Biochemist: What is the starting design, and how does it sit on its target?

The target, a MarR family winged helix-turn-helix transcriptional regulator from Micrococcales: MDFNERAHRQWQAILPGKDVDSLLTTGRILRIASFLLATSEEIVGAHNLTRGEFDLLSAVRRSGKNCRATELSVLTKSSGAAITKRLDRLSAAGLVSRQVLPRDRRVVMVDLTDAGRELVDKLLPLVTVAEGKLLADFDEQEIKQFGEFLARLQAAVDPVQY

The starting design, an 87-residue minibinder: MTREEAIREFRRRAARLYEEALRAPDPRAMFNIFDDNIDDLVTWLHSQGLSRADRLALKAEFYGPQLETQLGFFLKFGPEAFRRAAQ

Co-folded model of the target and the binder:
């Protein structure tokens, strides 16, 4: 009996007639997510990045040369203050570059340096392989179906189209 | 700082961050409080010479309640409120 199944039984006894079934679904997602975040931060931390900085580098990598700083806030679901701080640290580390658009000084364009690109391309597989080990007991069809259920749930909580 | 002192200090910093986040007026402000402070907290943790096992345990201890706080805002306001706040 895992933590969430035990909590579900306990809450059913304490609050009979109340719907507490989310402990078996979204509650399990929360416990798994805390492990994933801790693990991925250890992987990227060995390369002197936080997870937030890695997510920012990854967003720039996917966006190509036309990435605007304002797009990064949306793409990473981060505050403008967090994006600015992360870009400052990544720029100081030689991983990103910033350029004010000559025709509109309010626009800041962001690109990876060669070092930034190499680091992201190295780290992403390390993170995804480590995360993929959680699914080792699932077959390909089960993984596909799980991904489809998660995509439907994600659409409900994240309204932004990418 | 000793191992035990570093663990205690991390927990103190994490607790203060939760107190601030729980007072946030809306889901976007709550997310921003965590986003604005998480890198400094994690960077500090990595600078303390703690073992990998200690860092993993403290991070899992931190992220569990952080995610539950965010879920609490989602349950209180619903997905539509998050869509409006995110824009």
């Amino acid at each position: 009996m895992d933590f969430n199944e035990r909590a579900h039984r306990q809450w059913q006894a304490i609050l009979p007639g109340k719907d507490v079934d989310s402990l078996l679904t979204t509650g399990r997602i929360l416990r798994i997510a805390s492990f994933l975040l801790a693990t991925s931060e250890e992987i990227v931390g060995a390369h002197n990045l936080t997870r937030g900085e890695f997510d920012l580098l990854s967003a720039v990598r996917r966006s190509g040369k036309n990435c605007r700083a304002t797009e990064l806030s949306v793409l990473t679901k981060s505050s403008g203050a967090a994006i600015t701080k992360r870009l400052d640290r990544l720029s100081a580390a030689g991983l990103v570059s910033r350029q004010v658009l000559p025709r509109d000084r309010r626009v800041v364009m962001v690109d990876l340096t060669d070092a930034g690109r190499e680091l992201v391309d190295k780290l992403l597989p390390l993170v995804t392989v480590a995360e993929g080990k959680l699914l080792a007991d699932f077959d390909e069809q089960e993984i596909k179906q799980f991904g489809e259920f998660l995509a439907r749930l994600q659409a409900a909580v994240d309204p932004v189209q990418y | 700082m000793t191992r035990e002192e570093a663990i205690r200090e991390f927990r103190r910093r994490a607790a203060r961050l939760y107190e601030e986040a729980l007072r946030a007026p809306d889901p976007r402000a709550m997310f921003n409080i965590f986003d604005d402070n998480i890198d400094d907290l994690v960077t500090w943790l990595h600078s303390q010479g703690l073992s990998r096992a200690d860092r993993l345990a403290l991070k899992a201890e931190f992220y569990g309640p952080q995610l539950e706080t965010q879920l609490g805002f989602f349950l209180k306001f619903g997905p539509e409120a998050f869509r409006r706040a995110a824009q």

Structural biologist: Every structure and effect on binding here is computed rather than measured. The binder's third helix lays Leu56, Lys59, Tyr63 and Leu67 along the target helix spanning Ala33 to Glu42. Its second helix is more polar, with Asp39 and Asp40 pairing with the target's Arg86, Lys85 and Arg89. Binder Phe74 and Arg83 reach the target's C-terminal end.

Biochemist: What is your best estimate for Tyr63→Leu in the binder: does it strengthen, weaken or preserve binding?

Structural biologist: Weakens, by this estimate. The tyrosine, on helix 3, covers the target's Ser34, Leu37, Ala38 and Glu41 and hydrogen-bonds to that glutamate. Leucine reaches only Leu37 and Ala38, and binder Leu67 also loses Ser34. The smaller side chain probably covers too little of this surface. The starting sequence remains the working design.

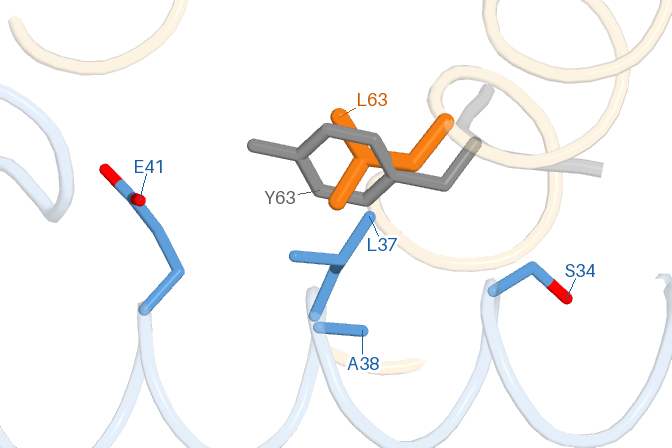
Tyr63→Leu beside target Ser34, Leu37, Ala38 and Glu41, with the old side chain gray, the new one orange and target residues blue. Only one of the repeated predictions is pictured each time, with dashes for its possible hydrogen bonds; the discussion ignores those that don't recur across predictions.

Biochemist: Does the Arg28→Lys/Arg55→Ile mutant bind less well than the working design?

Structural biologist: Yes, far less well in the prediction, so it is dropped. Arg28 on helix 2 hydrogen-bonds to the backbone of target Ser78, and Arg55 on helix 3 forms a salt bridge with target Glu42. Lysine has shorter reach and isoleucine has no charge, but the mutant cannot be placed reliably on the target, so its contacts are unknown. Either replacement, or both, could be responsible.

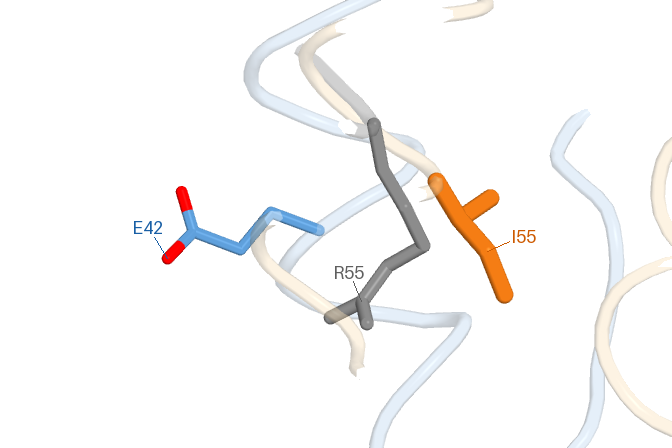
Arg55→Ile shown with target Glu42.

Biochemist: Rank Ala60→Val against the working design. Which binds more strongly?

Structural biologist: The mutant is predicted to be stronger. Alanine, on helix 3, only grazes the target's Ser34 and Ala38, whereas valine rests against target Phe35. The extra methyl groups plausibly fill a gap beside that hydrophobic ring. Val60 joins the working design.

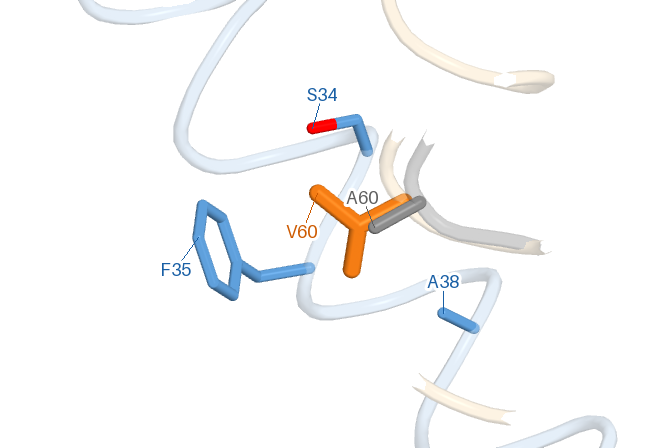
Ala60→Val with target Ser34, Phe35 and Ala38.

Biochemist: How does predicted affinity change with Val42→Lys?

Structural biologist: It falls sharply, so valine stays. Binder Val42, on helix 2, lies against target Glu41. Lysine keeps that contact and adds a salt bridge, which hardly explains a loss. Elsewhere, binder Gly64 and Arg83 gain contacts, while binder Leu67 and Leu71 lose the target's Ser34 and Leu30. Perhaps partly burying a charge costs more than the ion pair repays.

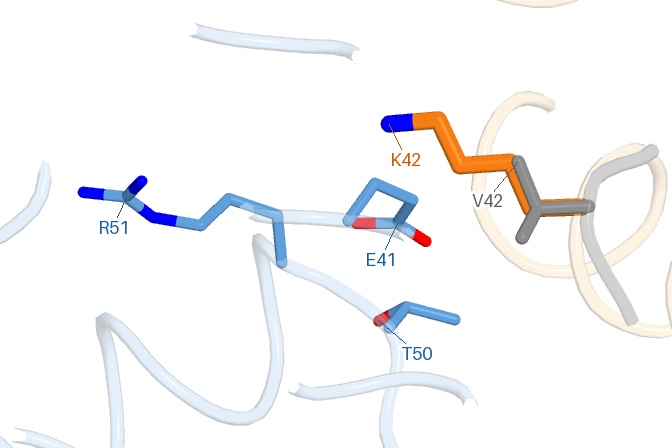
Val42→Lys near target Glu41, Thr50 and Arg51.

Biochemist: Is Leu56→Ile likely to make the binder stickier?

Structural biologist: No, its predicted grip is unchanged. This helix 3 position trades contact with target Ala38 for target Glu42. Binder His46 also shifts from the target's Gly45 to Glu42, and binder Tyr63 loses Ala38. The similar hydrophobic side chain seems only to redistribute contacts, and leucine stays.

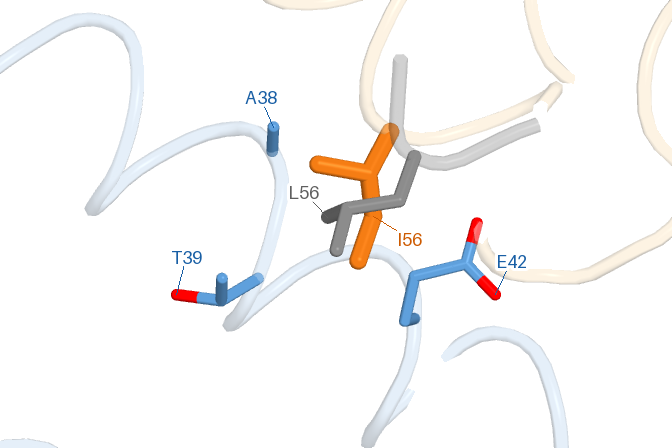
Leu56→Ile beside target Ala38, Thr39 and Glu42.

Biochemist: Does Val42→Asp/Leu56→Ile leave binding intact?

Structural biologist: No, it impairs modelled binding and is set aside. Ile56 makes the same trade as before, while the aspartate puts a negative charge close to target Glu41. Binder His46 gains a hydrogen bond to target Glu42, but loses Gly45. Because Ile56 alone makes little difference, the aspartate is the likely cause, plausibly through repulsion. Neither charge seems welcome at binder position 42.

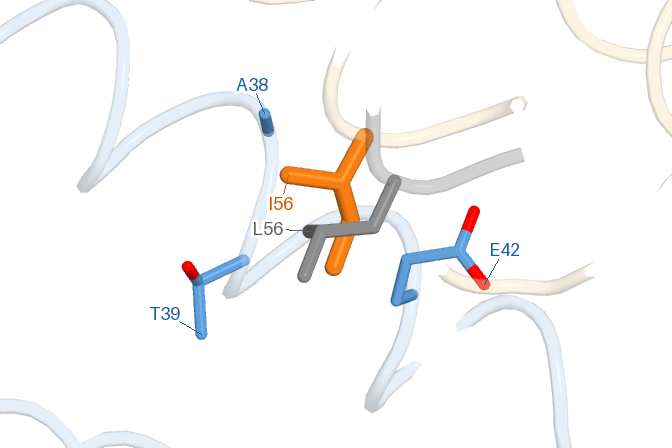
The Leu56→Ile replacement of this pair, with target Ala38, Thr39 and Glu42.

Biochemist: Would you estimate that His46→Arg strengthens, weakens or preserves binding?

Structural biologist: Strengthens, by this estimate. Histidine, near the end of helix 2, simply touches target Gly45. Arginine keeps that contact, reaches target Asn48, and hydrogen-bonds to the backbone of the target's Gly45 and Leu49. Binder Val42 also gains target Thr50. A long hydrogen-bond donor probably suits the carbonyls exposed where the target helix turns into a loop. Arg46 is carried forward with Val60.

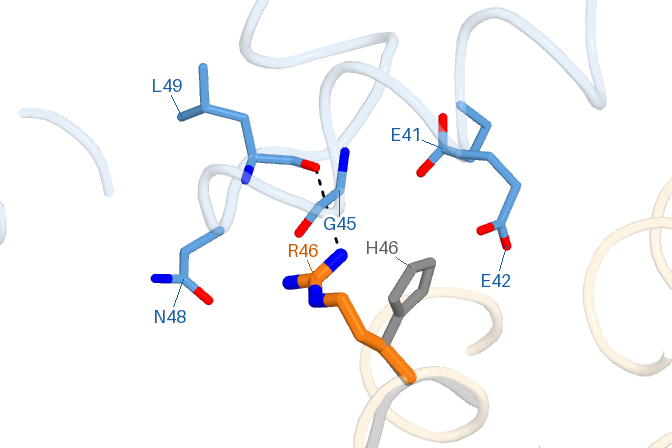
His46→Arg with target Glu41, Glu42, Gly45, Asn48 and Leu49.

Biochemist: Does the Lys59→Leu mutant bind less well than that design?

Structural biologist: No, just as well, as modelled. Leucine keeps this helix 3 position against the target's Ala38 and Glu41 but gives up the salt bridge to Glu42. Binder Leu56 picks up that glutamate, binder Tyr63 gains a hydrogen bond to Glu41, and contacts with the target's Lys77 to Ser79 loop rearrange. The lysine's charge looks dispensable, but with no gain the working design stands.

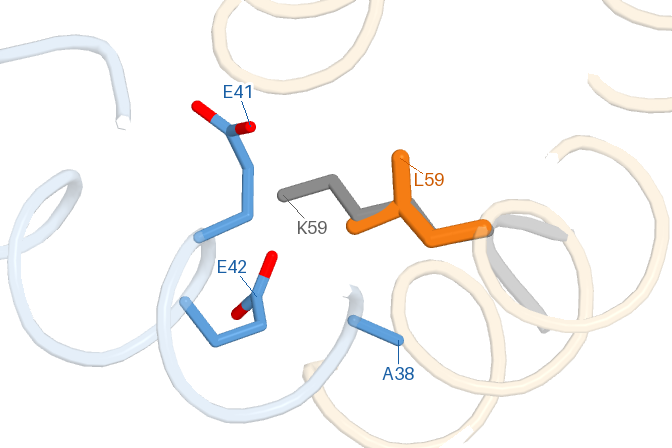
Lys59→Leu against target Ala38, Glu41 and Glu42.

Biochemist: How does Lys59→Tyr/Pro65→Gly rank against the working design?

Structural biologist: The mutant appears stronger in the prediction, and both replacements are kept. Tyrosine gives up the salt bridge but spreads across the target's Ala38, Glu41 and Glu42. The binder's Leu56 and Tyr63 gain the same contacts as in the leucine mutant, while its Phe31, Asp35 and Arg55 lose some. Position 65, also on helix 3, has no lasting contact with the target as proline or glycine. The broad ring may cover the surface better, or removing proline may let the helix settle differently; the pair cannot separate these effects.

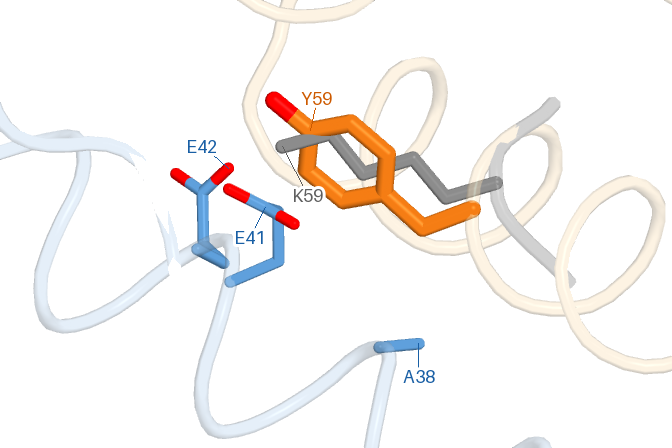
Lys59→Tyr against target Ala38, Glu41 and Glu42.

Biochemist: What happens to predicted affinity with Arg83→Tyr?

Structural biologist: It holds steady. The arginine, on helix 4, now touches target Val160. Tyrosine instead lies along the target's Val157, Asp158 and Pro159 and hydrogen-bonds to the Val157 backbone. Extra contact with this tail apparently earns little, so arginine stays.

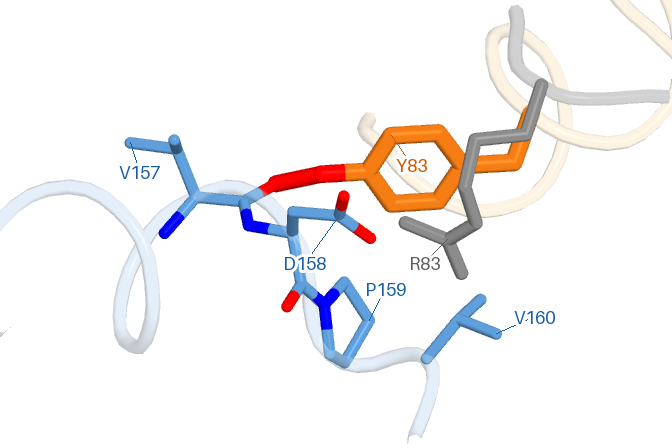
Arg83→Tyr beside target Val157, Asp158, Pro159 and Val160.

Biochemist: Is Asp40→Trp/Leu71→Val likely to make it stickier?

Structural biologist: No, the prediction is about the same, and neither is adopted. On helix 2, tryptophan loses the aspartate's salt bridge to target Lys85 and finds no stable partner. On helix 3, valine sits against target Leu30, which leucine only brushes. Both changes may be minor, or a polar loss may cancel a hydrophobic gain.

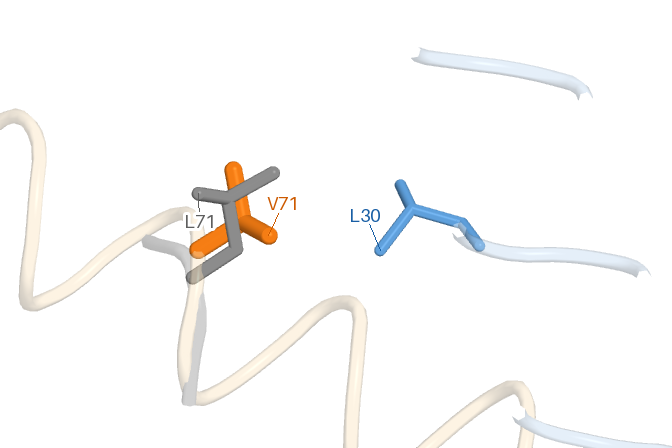
Leu71→Val next to target Leu30.

Biochemist: Does Val60→Ile/Phe74→Leu leave binding intact?

Structural biologist: Yes, modelled binding is essentially untouched. Isoleucine meets the target's Phe35 and Ala38, just as valine now does, suggesting that valine is already large enough. Leucine at position 74, farther along helix 3, loses the ring's contact with target Val157. The working design keeps Val60 and Phe74.

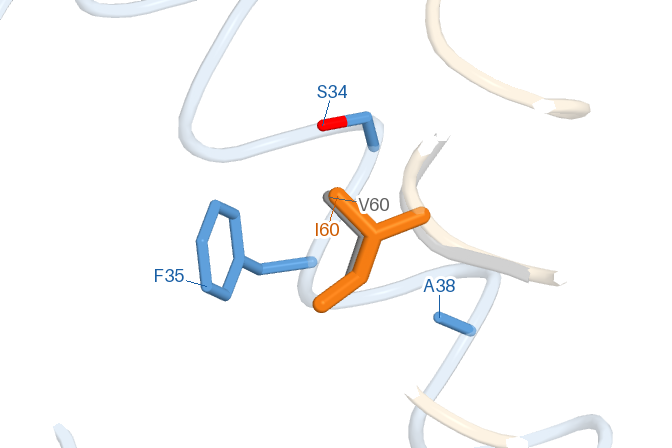
Val60→Ile with target Ser34, Phe35 and Ala38.

Biochemist: What is your estimate for Val42→Tyr: stronger, weaker or preserved binding?

Structural biologist: Preserved, by this estimate. Tyrosine keeps valine's contact with target Glu41 but loses Thr50. Nearby, binder Asp36 gains a backbone hydrogen bond with target Lys85, and binder Asp35 slips off target Ser78. Since a large neutral ring fits, the earlier trouble here looks more like charge than size, though the working design has changed since then. Valine is retained.

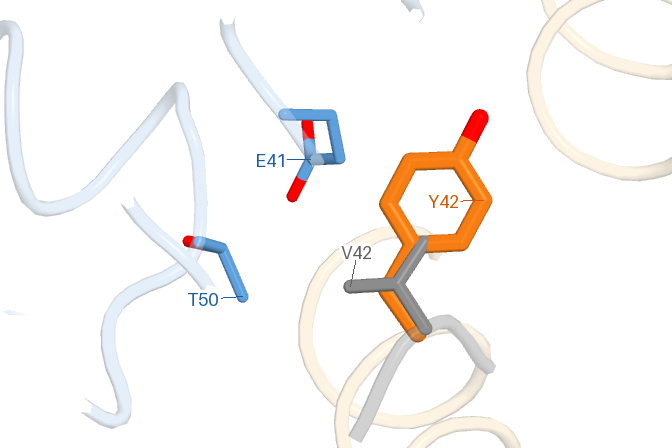
Val42→Tyr near target Glu41 and Thr50.

Biochemist: Does Phe74→Leu on its own bind less well?

Structural biologist: No, it is predicted to bind just as well. The contact with target Val157 disappears again, this time with no second replacement to compensate, so it probably contributes little. The working design is unchanged.

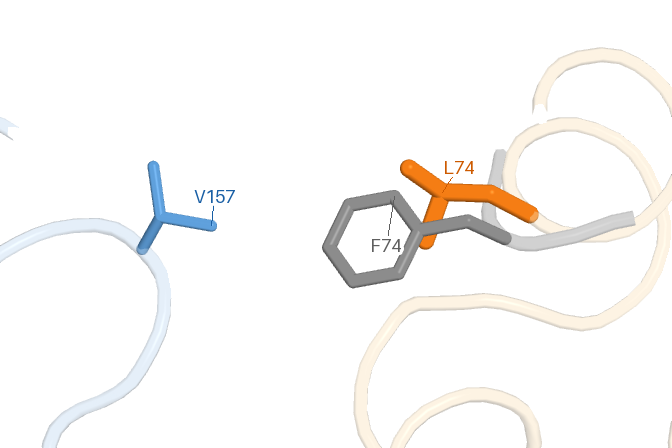
Phe74→Leu with target Val157.

Biochemist: Which binds more strongly, Arg83→Gln or the working design?

Structural biologist: Neither; the computed results look equivalent. Glutamine exchanges arginine's contact with target Val160 for Pro159 and a hydrogen bond to the Val157 backbone. Charged, aromatic and neutral polar side chains all fare alike here, suggesting a permissive edge of the interface. Arg83 remains.

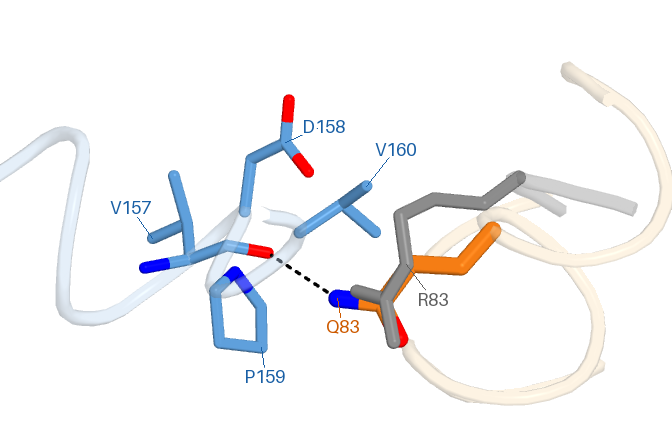
Arg83→Gln beside target Val157, Asp158, Pro159 and Val160.

Biochemist: Describe the change in predicted affinity from Tyr63→Phe/Gln87→Thr.

Structural biologist: It stays level, so neither is kept. Phenylalanine loses the hydrogen bond to target Glu41 but still covers Ser34, Leu37, Ala38 and Glu41. At the binder's C-terminus, threonine skims the target's Ser73 and Val74, as glutamine does, and also Lys77. Set beside the leucine result, this suggests that the ring at position 63 matters more than its hydroxyl, although the phenylalanine is not seen alone.

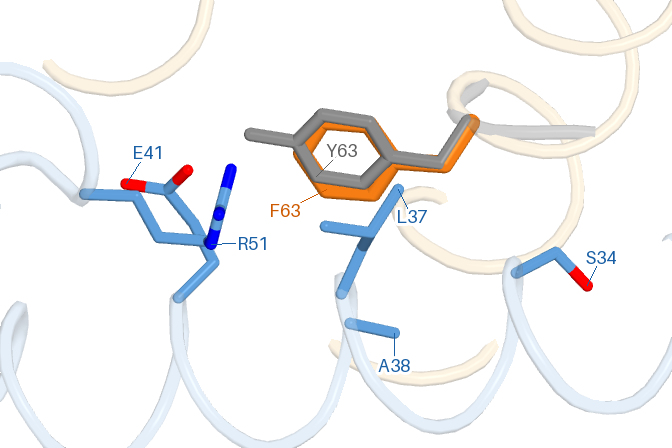
Tyr63→Phe with target Ser34, Leu37, Ala38, Glu41 and Arg51.

Biochemist: Is Asp40→Glu/Val42→His likely to make the binder stickier?

Structural biologist: No, likely unchanged, going by the prediction. Glutamate keeps the charge but loses the salt bridge to target Lys85, which instead gains a backbone hydrogen bond with binder Asp36. Histidine touches and hydrogen-bonds to target Glu41 while losing Thr50. Being mostly uncharged, it fits the pattern at binder position 42. Neither is carried forward.

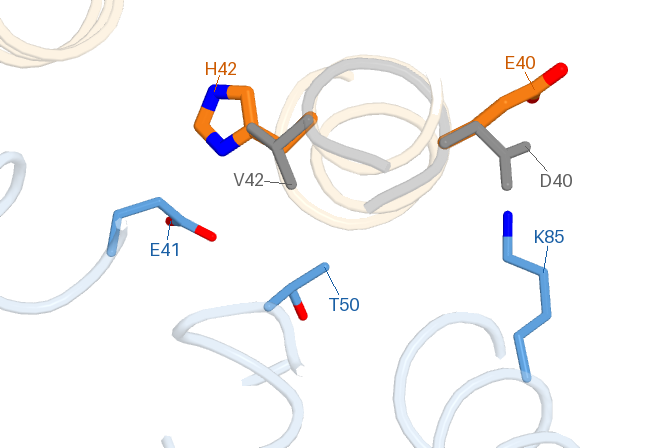
Asp40→Glu/Val42→His with target Glu41, Thr50 and Lys85.

Biochemist: Which design is best overall?

Structural biologist: The one carrying His46→Arg/Lys59→Tyr/Ala60→Val/Pro65→Gly. It is predicted to bind far better than the start, with a confidently modelled interface.

Its sequence: MTREEAIREFRRRAARLYEEALRAPDPRAMFNIFDDNIDDLVTWLRSQGLSRADRLALYVEFYGGQLETQLGFFLKFGPEAFRRAAQ

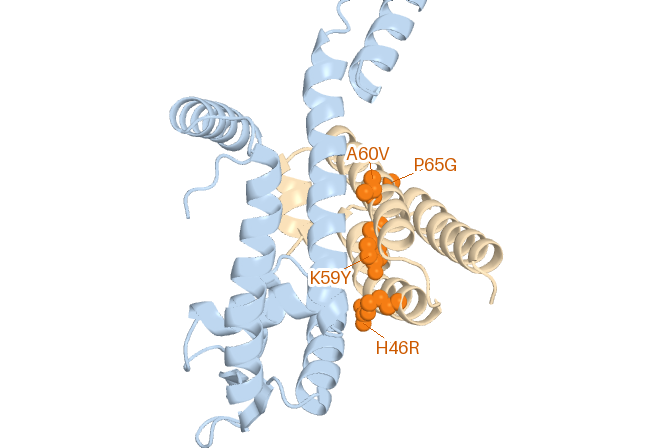
The whole final complex, with the target pale blue, the binder pale orange and side chains that differ from the start as orange spheres.

Biochemist: So what does this target want from a binder?

Structural biologist: The predictions favor close coverage of the target's Ala33 to Glu42 helix. That means an aromatic ring at binder position 63, valine or isoleucine at 60 against target Phe35, and leucine or isoleucine at 56. Tyr59 is favored together with Gly65. They also favor arginine at binder position 46, donating hydrogen bonds to the target's backbone near Leu49.

Binder Asp39 pairs with target Arg86 in both the starting and final models, though its importance is untested, while positions 40, 74 and 83 appear tolerant. The predictions argue against shrinking binder Tyr63 to leucine, against making the Arg28→Lys/Arg55→Ile replacements together, and against lysine or aspartate at binder position 42, where an uncharged side chain is the safer choice.